# Nanobody substitutions against a Micrococcales flavodoxin

The target was flavodoxin from Micrococcales.

Target sequence: MRVLVTVSSRHGGTAEIGRTVAQVLRDAGHEVTETDPDEVGGLEGVDAVVLGSSVYVGRLAAALRELVDRQAGRLAALPVWLFWSGPVGNPPLPAEEPDDVRAVARRVGAREVKCFPGRLQREELGLAERALVAMIEAEQGDFRDFADVEEWAAGIARDLSRPFRVSRG

Starting nanobody: QVQLVESGGGLVQAGGSLRLSCAASGYISSIAAIGWYRQAPGKERELVAGIIFSLDKIYYADSVKGRFTISRDNAKNTVYLQMNSLKPEDTAVYYCAAILLDDPDYLYWGQGTQVTVSS

This is the structural model for those sequences.
């Protein structure tokens, strides 16, 4: 199948998760295009979409939200998976799914919403980000579990590799 | 298009109290967090308290825990910093700063208000 993987990432950590998802799908025989949300011109010829975003102050990235705004109808007509990353620490926090994630998932009819722990490296941060890290007392480090990412992506690949099914209806 | 105005600074004796206000105007629906910072002469600006609205999280620096309390009045679009048991070391210009939902890379600063604590 032709799969669009489109991920918004502030510092590359979420983008690495997206690249891993794309590679698992390619290894399973799918044709995968990885495109930044701002550069997605349309969804012609796309059979499935994986949306990904870092979450910042409870919000999905603006570029991803804007893509959803301009393509909502087309996305709702396609199989869509959504992942978000942002929680850090052991255990990863915050644990609660942001309202913004839930709203986007509903709007596009996401088949699944997945949270992956993120990476926080203080030296990569701008002033506002350092302020927030200090306020939430977020733990620095790399908390990503790429085995979990691969398992999730393998599930997507299996769903998309199933023979064409005739719906009874 | 967010403006922040601090008020409530002044001269106070050690052990006294002040309440700072940070009044927000303009495109305030996008404010995700407000922080209170202070800058003493010759020092770097430091975060002393903050509130993240989307996470219902309040932060205090160790140097002010138990003495300072952050609160908000949503009807007035104002965040307060109640400063009790003030020490000469608290002397600084106090700034509020905002992080907006749609532009999270910038801190939007107020003009600052002077707090002077005399012994």
């Amino acid at each position: 199948m032709r799969v669009l993987v489109t991920v918004s990432s502030r510092h590359g950590g979420t983008a690495e998760i997206g690249r891993t998802v794309a590679q698992v799908l390619r290894d399973a025989g799918h044709e995968v295009t990885e495109t930044d949300p701002d550069e997605v011109g349309g969804l012609e010829g796309v059979d499935a979409v994986v949306l990904g975003s870092s979450v910042y102050v409870g919000r999905l990235a603006a570029a991803l939200r804007e893509l959803v705004d301009r393509q909502a109808g087309r996305l709702a007509a396609l199989p869509v998976w959504l992942f978000w990353s942002g929680p850090v620490g052991n255990p990863p926090l915050p644990a609660e799914e942001p309202d913004d994630v839930r709203a986007v998932a509903r709007r596009v009819g996401a088949r699944e919403v997945k949270c992956f722990p993120g990476r926080l490296q203080r030296e990569e941060l701008g002033l506002a980000e350092r302020a927030l890290v200090a306020m939430i007392e977020a733990e620095q480090g790399d908390f990503r579990d790429f085995a979990d990412v691969e398992e999730w992506a393998a599930g997507i690949a299996r769903d998309l590799s199933r023979p064409f099914r005739v719906s009874r209806g | 298009q967010v403006q922040l105005v601090e008020s409530g600074g002044g001269l106070v004796q050690a052990g006294g109290s002040l309440r700072l206000s940070c009044a927000a105007s303009g495109y305030i629906s996008s404010i995700a967090a407000i922080g209170w910072y202070r800058q003493a002469p010759g020092k770097e600006r430091e975060l002393v308290a903050g509130i993240i609205f989307s996470l219902d999280k309040i932060y205090y620096a160790d140097s002010v825990k138990g003495r300072f309390t952050i609160s908000r009045d949503n009807a007035k679009n104002t965040v307060y910093l109640q400063m009790n048991s003030l020490k000469p070391e608290d002397t600084a210009v106090y700034y509020c700063a905002a992080i907006l939902l749609d532009d999270p890379d910038y801190l939007y600063w107020g003009q600052g208000t002077q707090v002077t604590v005399s012994s």

All structures and effects on binding were predicted by computer, and none was measured.

## The CDRs and the target surface around M135

Round 1 made G50Y in the binder's CDR2, and predicted affinity fell sharply. G50 had only grazed target M135, and the tyrosine variant could not be placed reliably on the target. A glycine this close to M135 may leave room that a large ring would fill. The starting design remained the baseline.

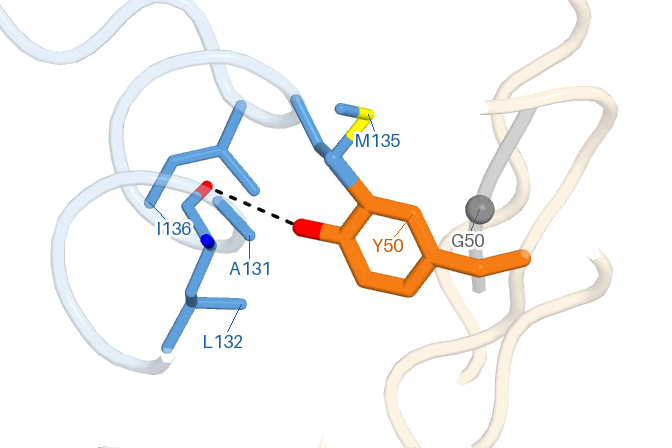
G50Y near target A131, L132, M135 and I136, with the old residue in gray, the new one in orange and the target's residues in blue. Dashes in these pictures mark polar contacts in a single prediction; the text follows the consensus of the predictions, so the two can differ.

Round 2 combined S54L and Y59S in CDR2 with L101W and P104M in CDR3. Predicted affinity was about unchanged, and none was kept. Binder L54 traded the serine's hydrogen bond to the target V57 backbone for packing against target G58 and R59. Binder S59 lost the tyrosine's contacts with target A134 and E137, but stayed against M135 and hydrogen-bonded to its backbone.

In CDR3, W101 reached target V57 as well as R59. Whereas P104 had only brushed the target, M104 made backbone hydrogen bonds with target A128 and E129 and lay against E129 and L132. Gains and losses may have cancelled.

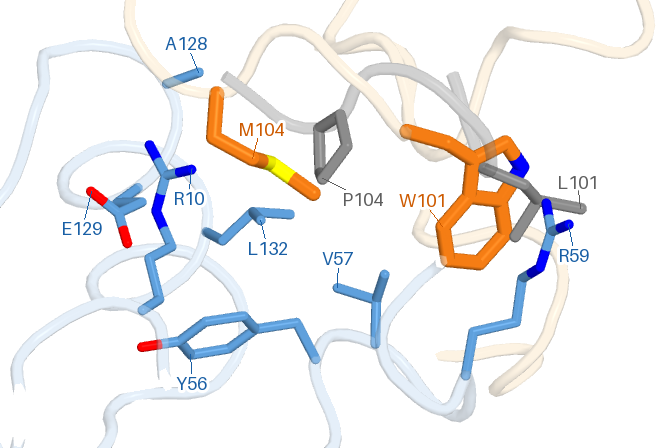
P104M and L101W among target R10, Y56, V57, R59, A128, E129 and L132.

With Y59L alone, in round 3, the nanobody was predicted to bind worse. The tyrosine had rested on target A134, M135 and E137, while the leucine variant had no dependable pose and was dropped. Leucine probably offered neither the ring's broad surface nor the hydrogen bond that serine had made.

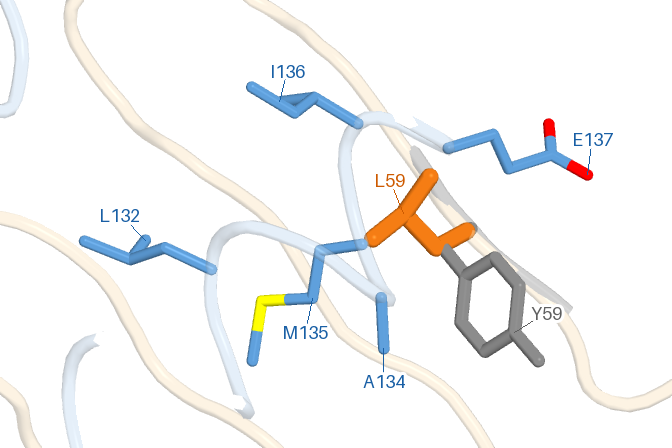
Y59L laid onto the baseline pose, beside target A134, M135 and E137.

Round 4 brought together G35I in CDR1, I52M and Y59F in CDR2, and D105G in CDR3, and predicted affinity held roughly level. Binder I35 gained packing on target A131 and M135, while M52 touched target M135 and I136 instead of L132 and M135. Binder F59 kept target A134 and M135 but lost E137, and G105 gave up a salt bridge to target R10.

The whole pose shifted. Framework Y37 met target L127, framework L47 moved from target M135 to A131, and binder S54 and K57 lost their holds on target V57 and I136, respectively. One set of contacts seemed to have replaced another, and the baseline stood.

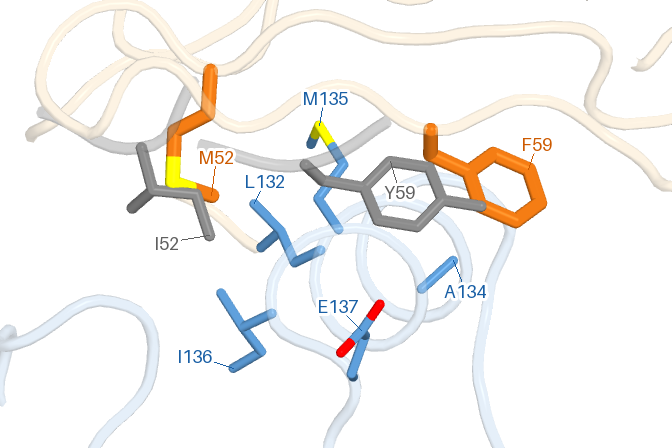
I52M and Y59F beside target L132, A134, M135, I136 and E137.

The CDR2 substitution K57W, in round 5, was expected to hurt badly and was discarded. The lysine had lain against target I136, and no trustworthy complex emerged with tryptophan. This spot, next to the target's acidic E137, may suit a flexible, positive side chain better than a rigid ring.

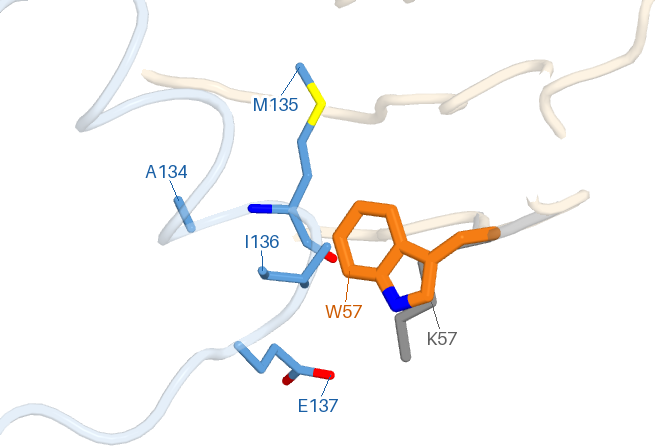
K57W laid onto the baseline pose, near target M135, I136 and E137.

## CDR3 and the target helix around A128

Round 6 tried I99M in CDR3, and predicted affinity fell, so isoleucine stayed. It had packed against A128 and L132 on the target helix, whereas the methionine variant's placement was uncertain. Both residues are hydrophobic, which suggested that the compact, branched shape mattered.

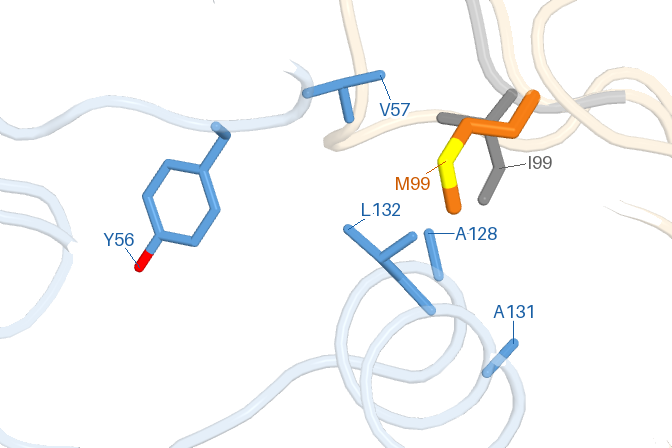
I99M facing target A128, A131 and L132.

Round 7 tried Y106S, also in CDR3, and predicted affinity rose. Tyrosine and serine alike only skimmed target A128, so direct contacts did not explain the gain. Elsewhere, binder P104 gained a backbone hydrogen bond with target E129, while binder S54 lost its bond to target V57. The smaller residue may have let the loop settle against the helix. Y106S entered the baseline.

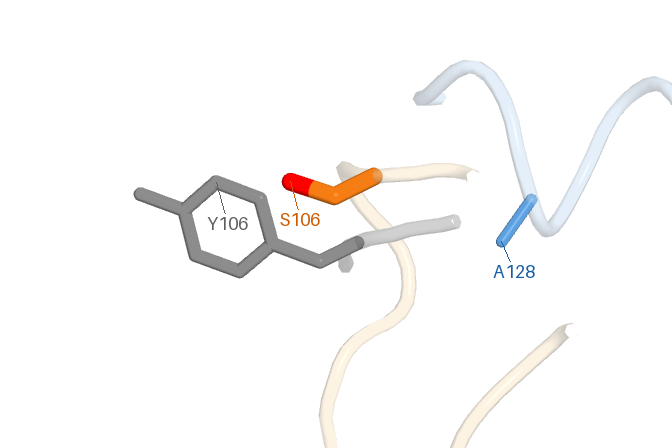
Y106S next to target A128.

In round 8, I34V in CDR1 accompanied I99Y, D103N and D105Y in CDR3. The variant was predicted to bind far worse and was set aside. Binder I34 and D103 had made only marginal contact, but I99 had sat against target A128 and L132, and D105 had paired with target R10. Crowding at the helix and loss of the salt bridge were plausible causes, though with no reliable pose and four simultaneous changes, none could be singled out.

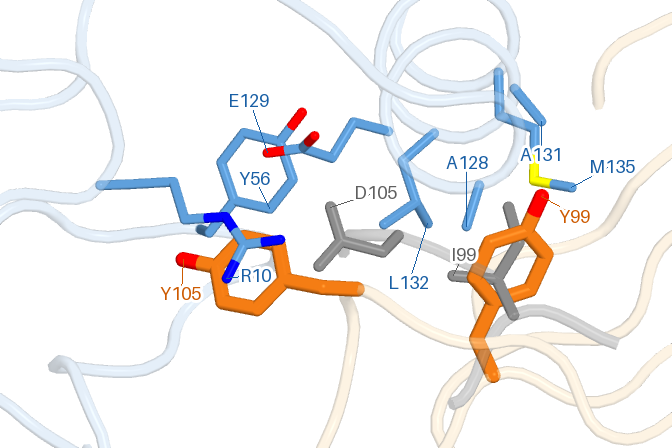
I99Y and D105Y near target R10, A128, E129 and L132.

## CDR1 and CDR2 facing target V57 and M135

Round 9 combined A32G and G35V in CDR1, G50H in CDR2 and L101T in CDR3. Predicted affinity dropped steeply, and the baseline was unchanged. Binder A32 and L101 had both leaned on target V57, and the two glycines had just reached target M135. The variant gave no credible pose. Lost hydrophobic contact or bulk at binder position 50, as in round 1, could have contributed.

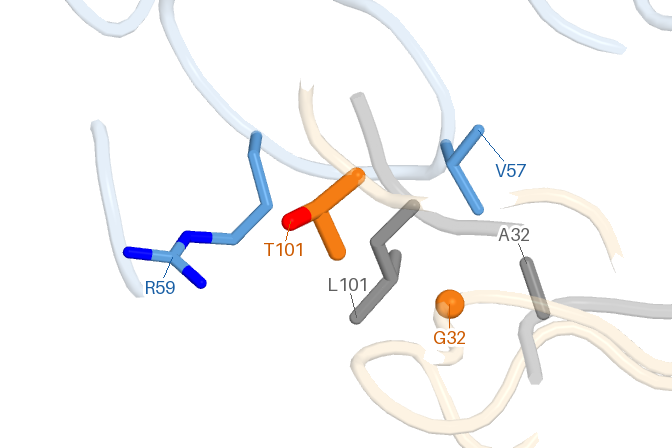
L101T and A32G beside target V57 and R59.

Round 10 repeated Y59L, now on the baseline carrying Y106S, and the variant was predicted to bind much worse. Here the tyrosine had contacted target M135 and E137, and leucine again left the pose unresolved. The repeat supported the inference that hydrophobicity alone was insufficient at this position, and Y59 was retained.

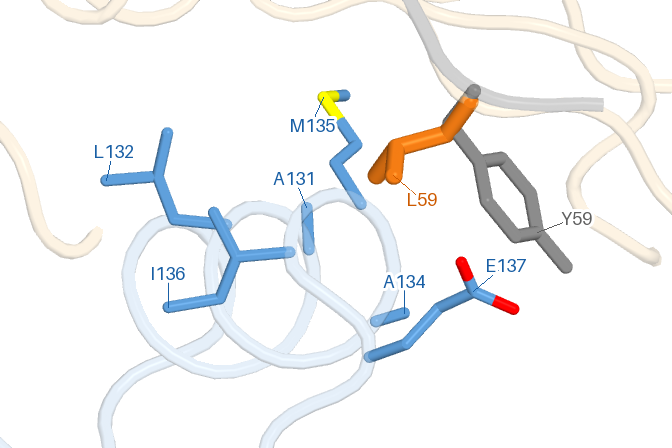
Y59L laid onto the baseline pose, with target A131, L132 and A134 through E137.

A33I in CDR1, the substitution in round 11, caused a large fall in predicted affinity and was not kept. The alanine had lightly touched target L132, and the isoleucine variant could not be positioned with confidence. As at binder G50, slight contact may have concealed a tight space.

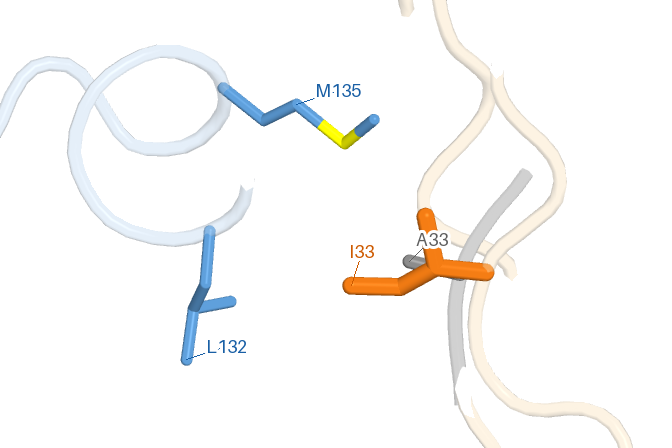
A33I near target L132 and M135.

## CDR3 along target L127 to E129

Round 12 introduced L107W in CDR3, which was expected to hurt severely, so leucine stayed. It had fitted against target L127 and A128, while tryptophan produced no convincing arrangement. The indole was perhaps too large for this end of the helix.

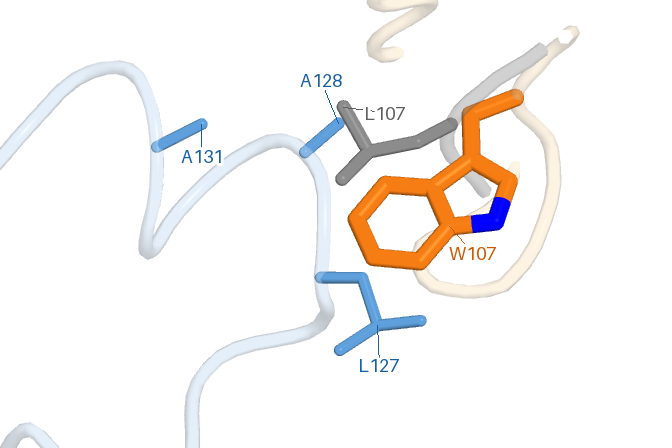
L107W laid onto the baseline pose, by target L127, A128 and A131.

Round 13 introduced P104W in the same loop, and the design was predicted to bind better. In the baseline, proline already contacted target R10, Y56 and E129 and made backbone hydrogen bonds with A128 and E129. Tryptophan preserved all of these and extended to target V57 and L132. Binder D102 also gained contact with target A62, while binder A32 lost target V57. The broad ring probably helped by spanning hydrophobic surface between the target's loop and helix. P104W joined Y106S in the baseline.

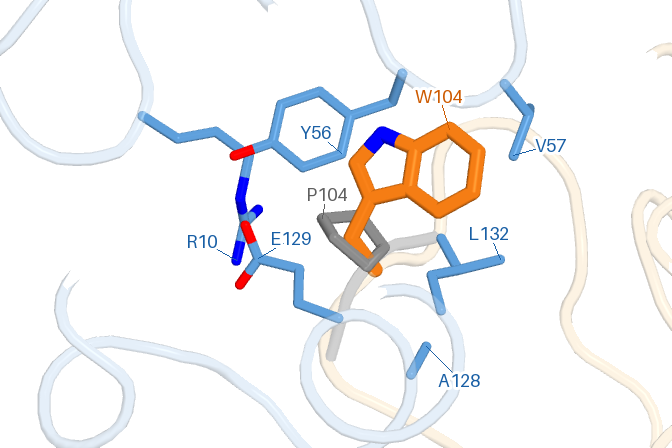
P104W among target R10, Y56, V57, A128, E129 and L132.

## CDR2 along target A134 to E137

Y59W, in round 14, left predicted affinity about where it was and was not adopted. Tryptophan kept the tyrosine's packing on target A134, M135 and E137 and added a hydrogen bond to the A134 backbone. Framework L47 also gained target A131. However, binder K57 lost target I136, and binder W104 and D105 lost backbone bonds with target A128 and L127, respectively, possibly offsetting the gains.

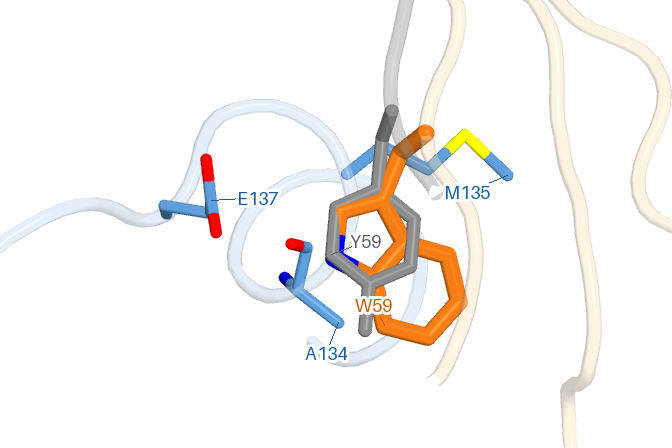
Y59W against target A134, M135 and E137.

Round 15 combined S54T, K57R and Y59W in CDR2 with L101F in CDR3, and predicted affinity rose. Binder T54 hydrogen-bonded to the target V57 backbone, as serine again did in this baseline. Where lysine had simply touched target I136, binder R57 added hydrogen bonds to the M135 and I136 backbones and a salt bridge with E137. Binder W59 bonded to target A134 as before, and F101 covered target V57 in addition to R59.

Elsewhere, binder I52 and L55 gained target I136 and L47 gained target A131, while D105 lost its backbone bond with target L127. Arginine's several hydrogen-bond donors suit the exposed carbonyls at a helix end, making it a plausible contributor, but it was never tested alone. All four substitutions were kept.

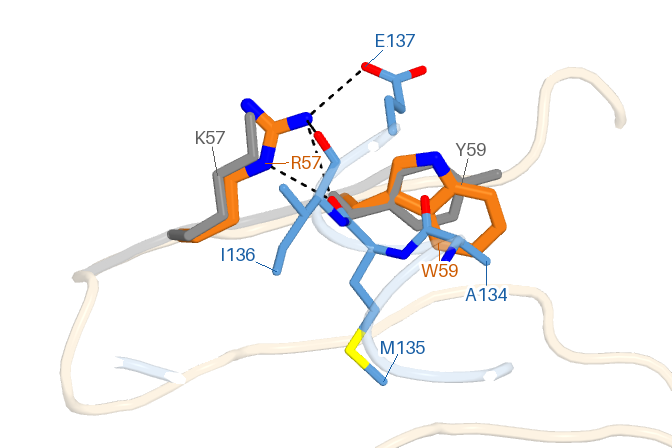
Y59W and K57R beside target A134, M135, I136 and E137.

## The whole interface

The best design came from round 15 and carried S54T, K57R, Y59W, L101F, P104W and Y106S. It was predicted to bind far better than the starting nanobody, with a confidently modelled interface.

Final sequence: QVQLVESGGGLVQAGGSLRLSCAASGYISSIAAIGWYRQAPGKERELVAGIIFTLDRIWYADSVKGRFTISRDNAKNTVYLQMNSLKPEDTAVYYCAAILFDDWDSLYWGQGTQVTVSS

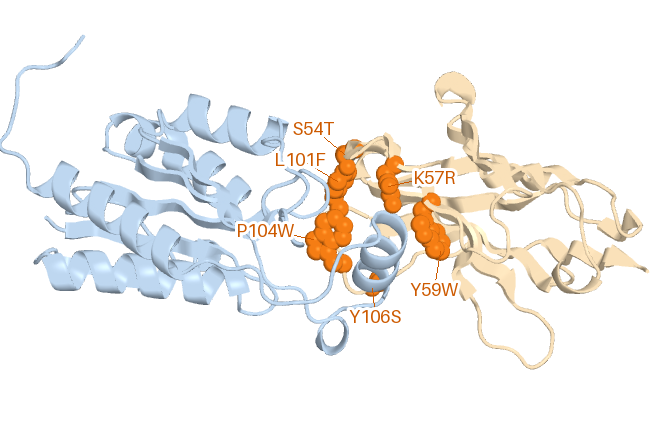
The final complex, with the target in pale blue, the binder in pale orange and the side chains that differ from the start as orange spheres.

The predictions favored hydrophobic cover of the target helix from L127 to I136, supplied by binder L47, I52, L55, I99 and L107. They also favored tryptophan at binder position 104, bridging that helix and the target's Y56 and V57, and a small serine at binder position 106. Those two substitutions each raised predicted affinity alone.

At the helix end, the favored combination had an aromatic ring at binder position 59 and arginine at 57, able to reach the target backbone and E137. Binder T54 and F101 met the target loop around V57, and the acidic binder residues D102 and D105 paired with target R65 and R10.

The predictions disfavored added bulk at binder A33 and G50, tryptophan at 57 or 107, methionine at 99 and leucine at 59. Larger side chains appeared useful where they extended an existing contact while preserving the hydrogen bonds around it.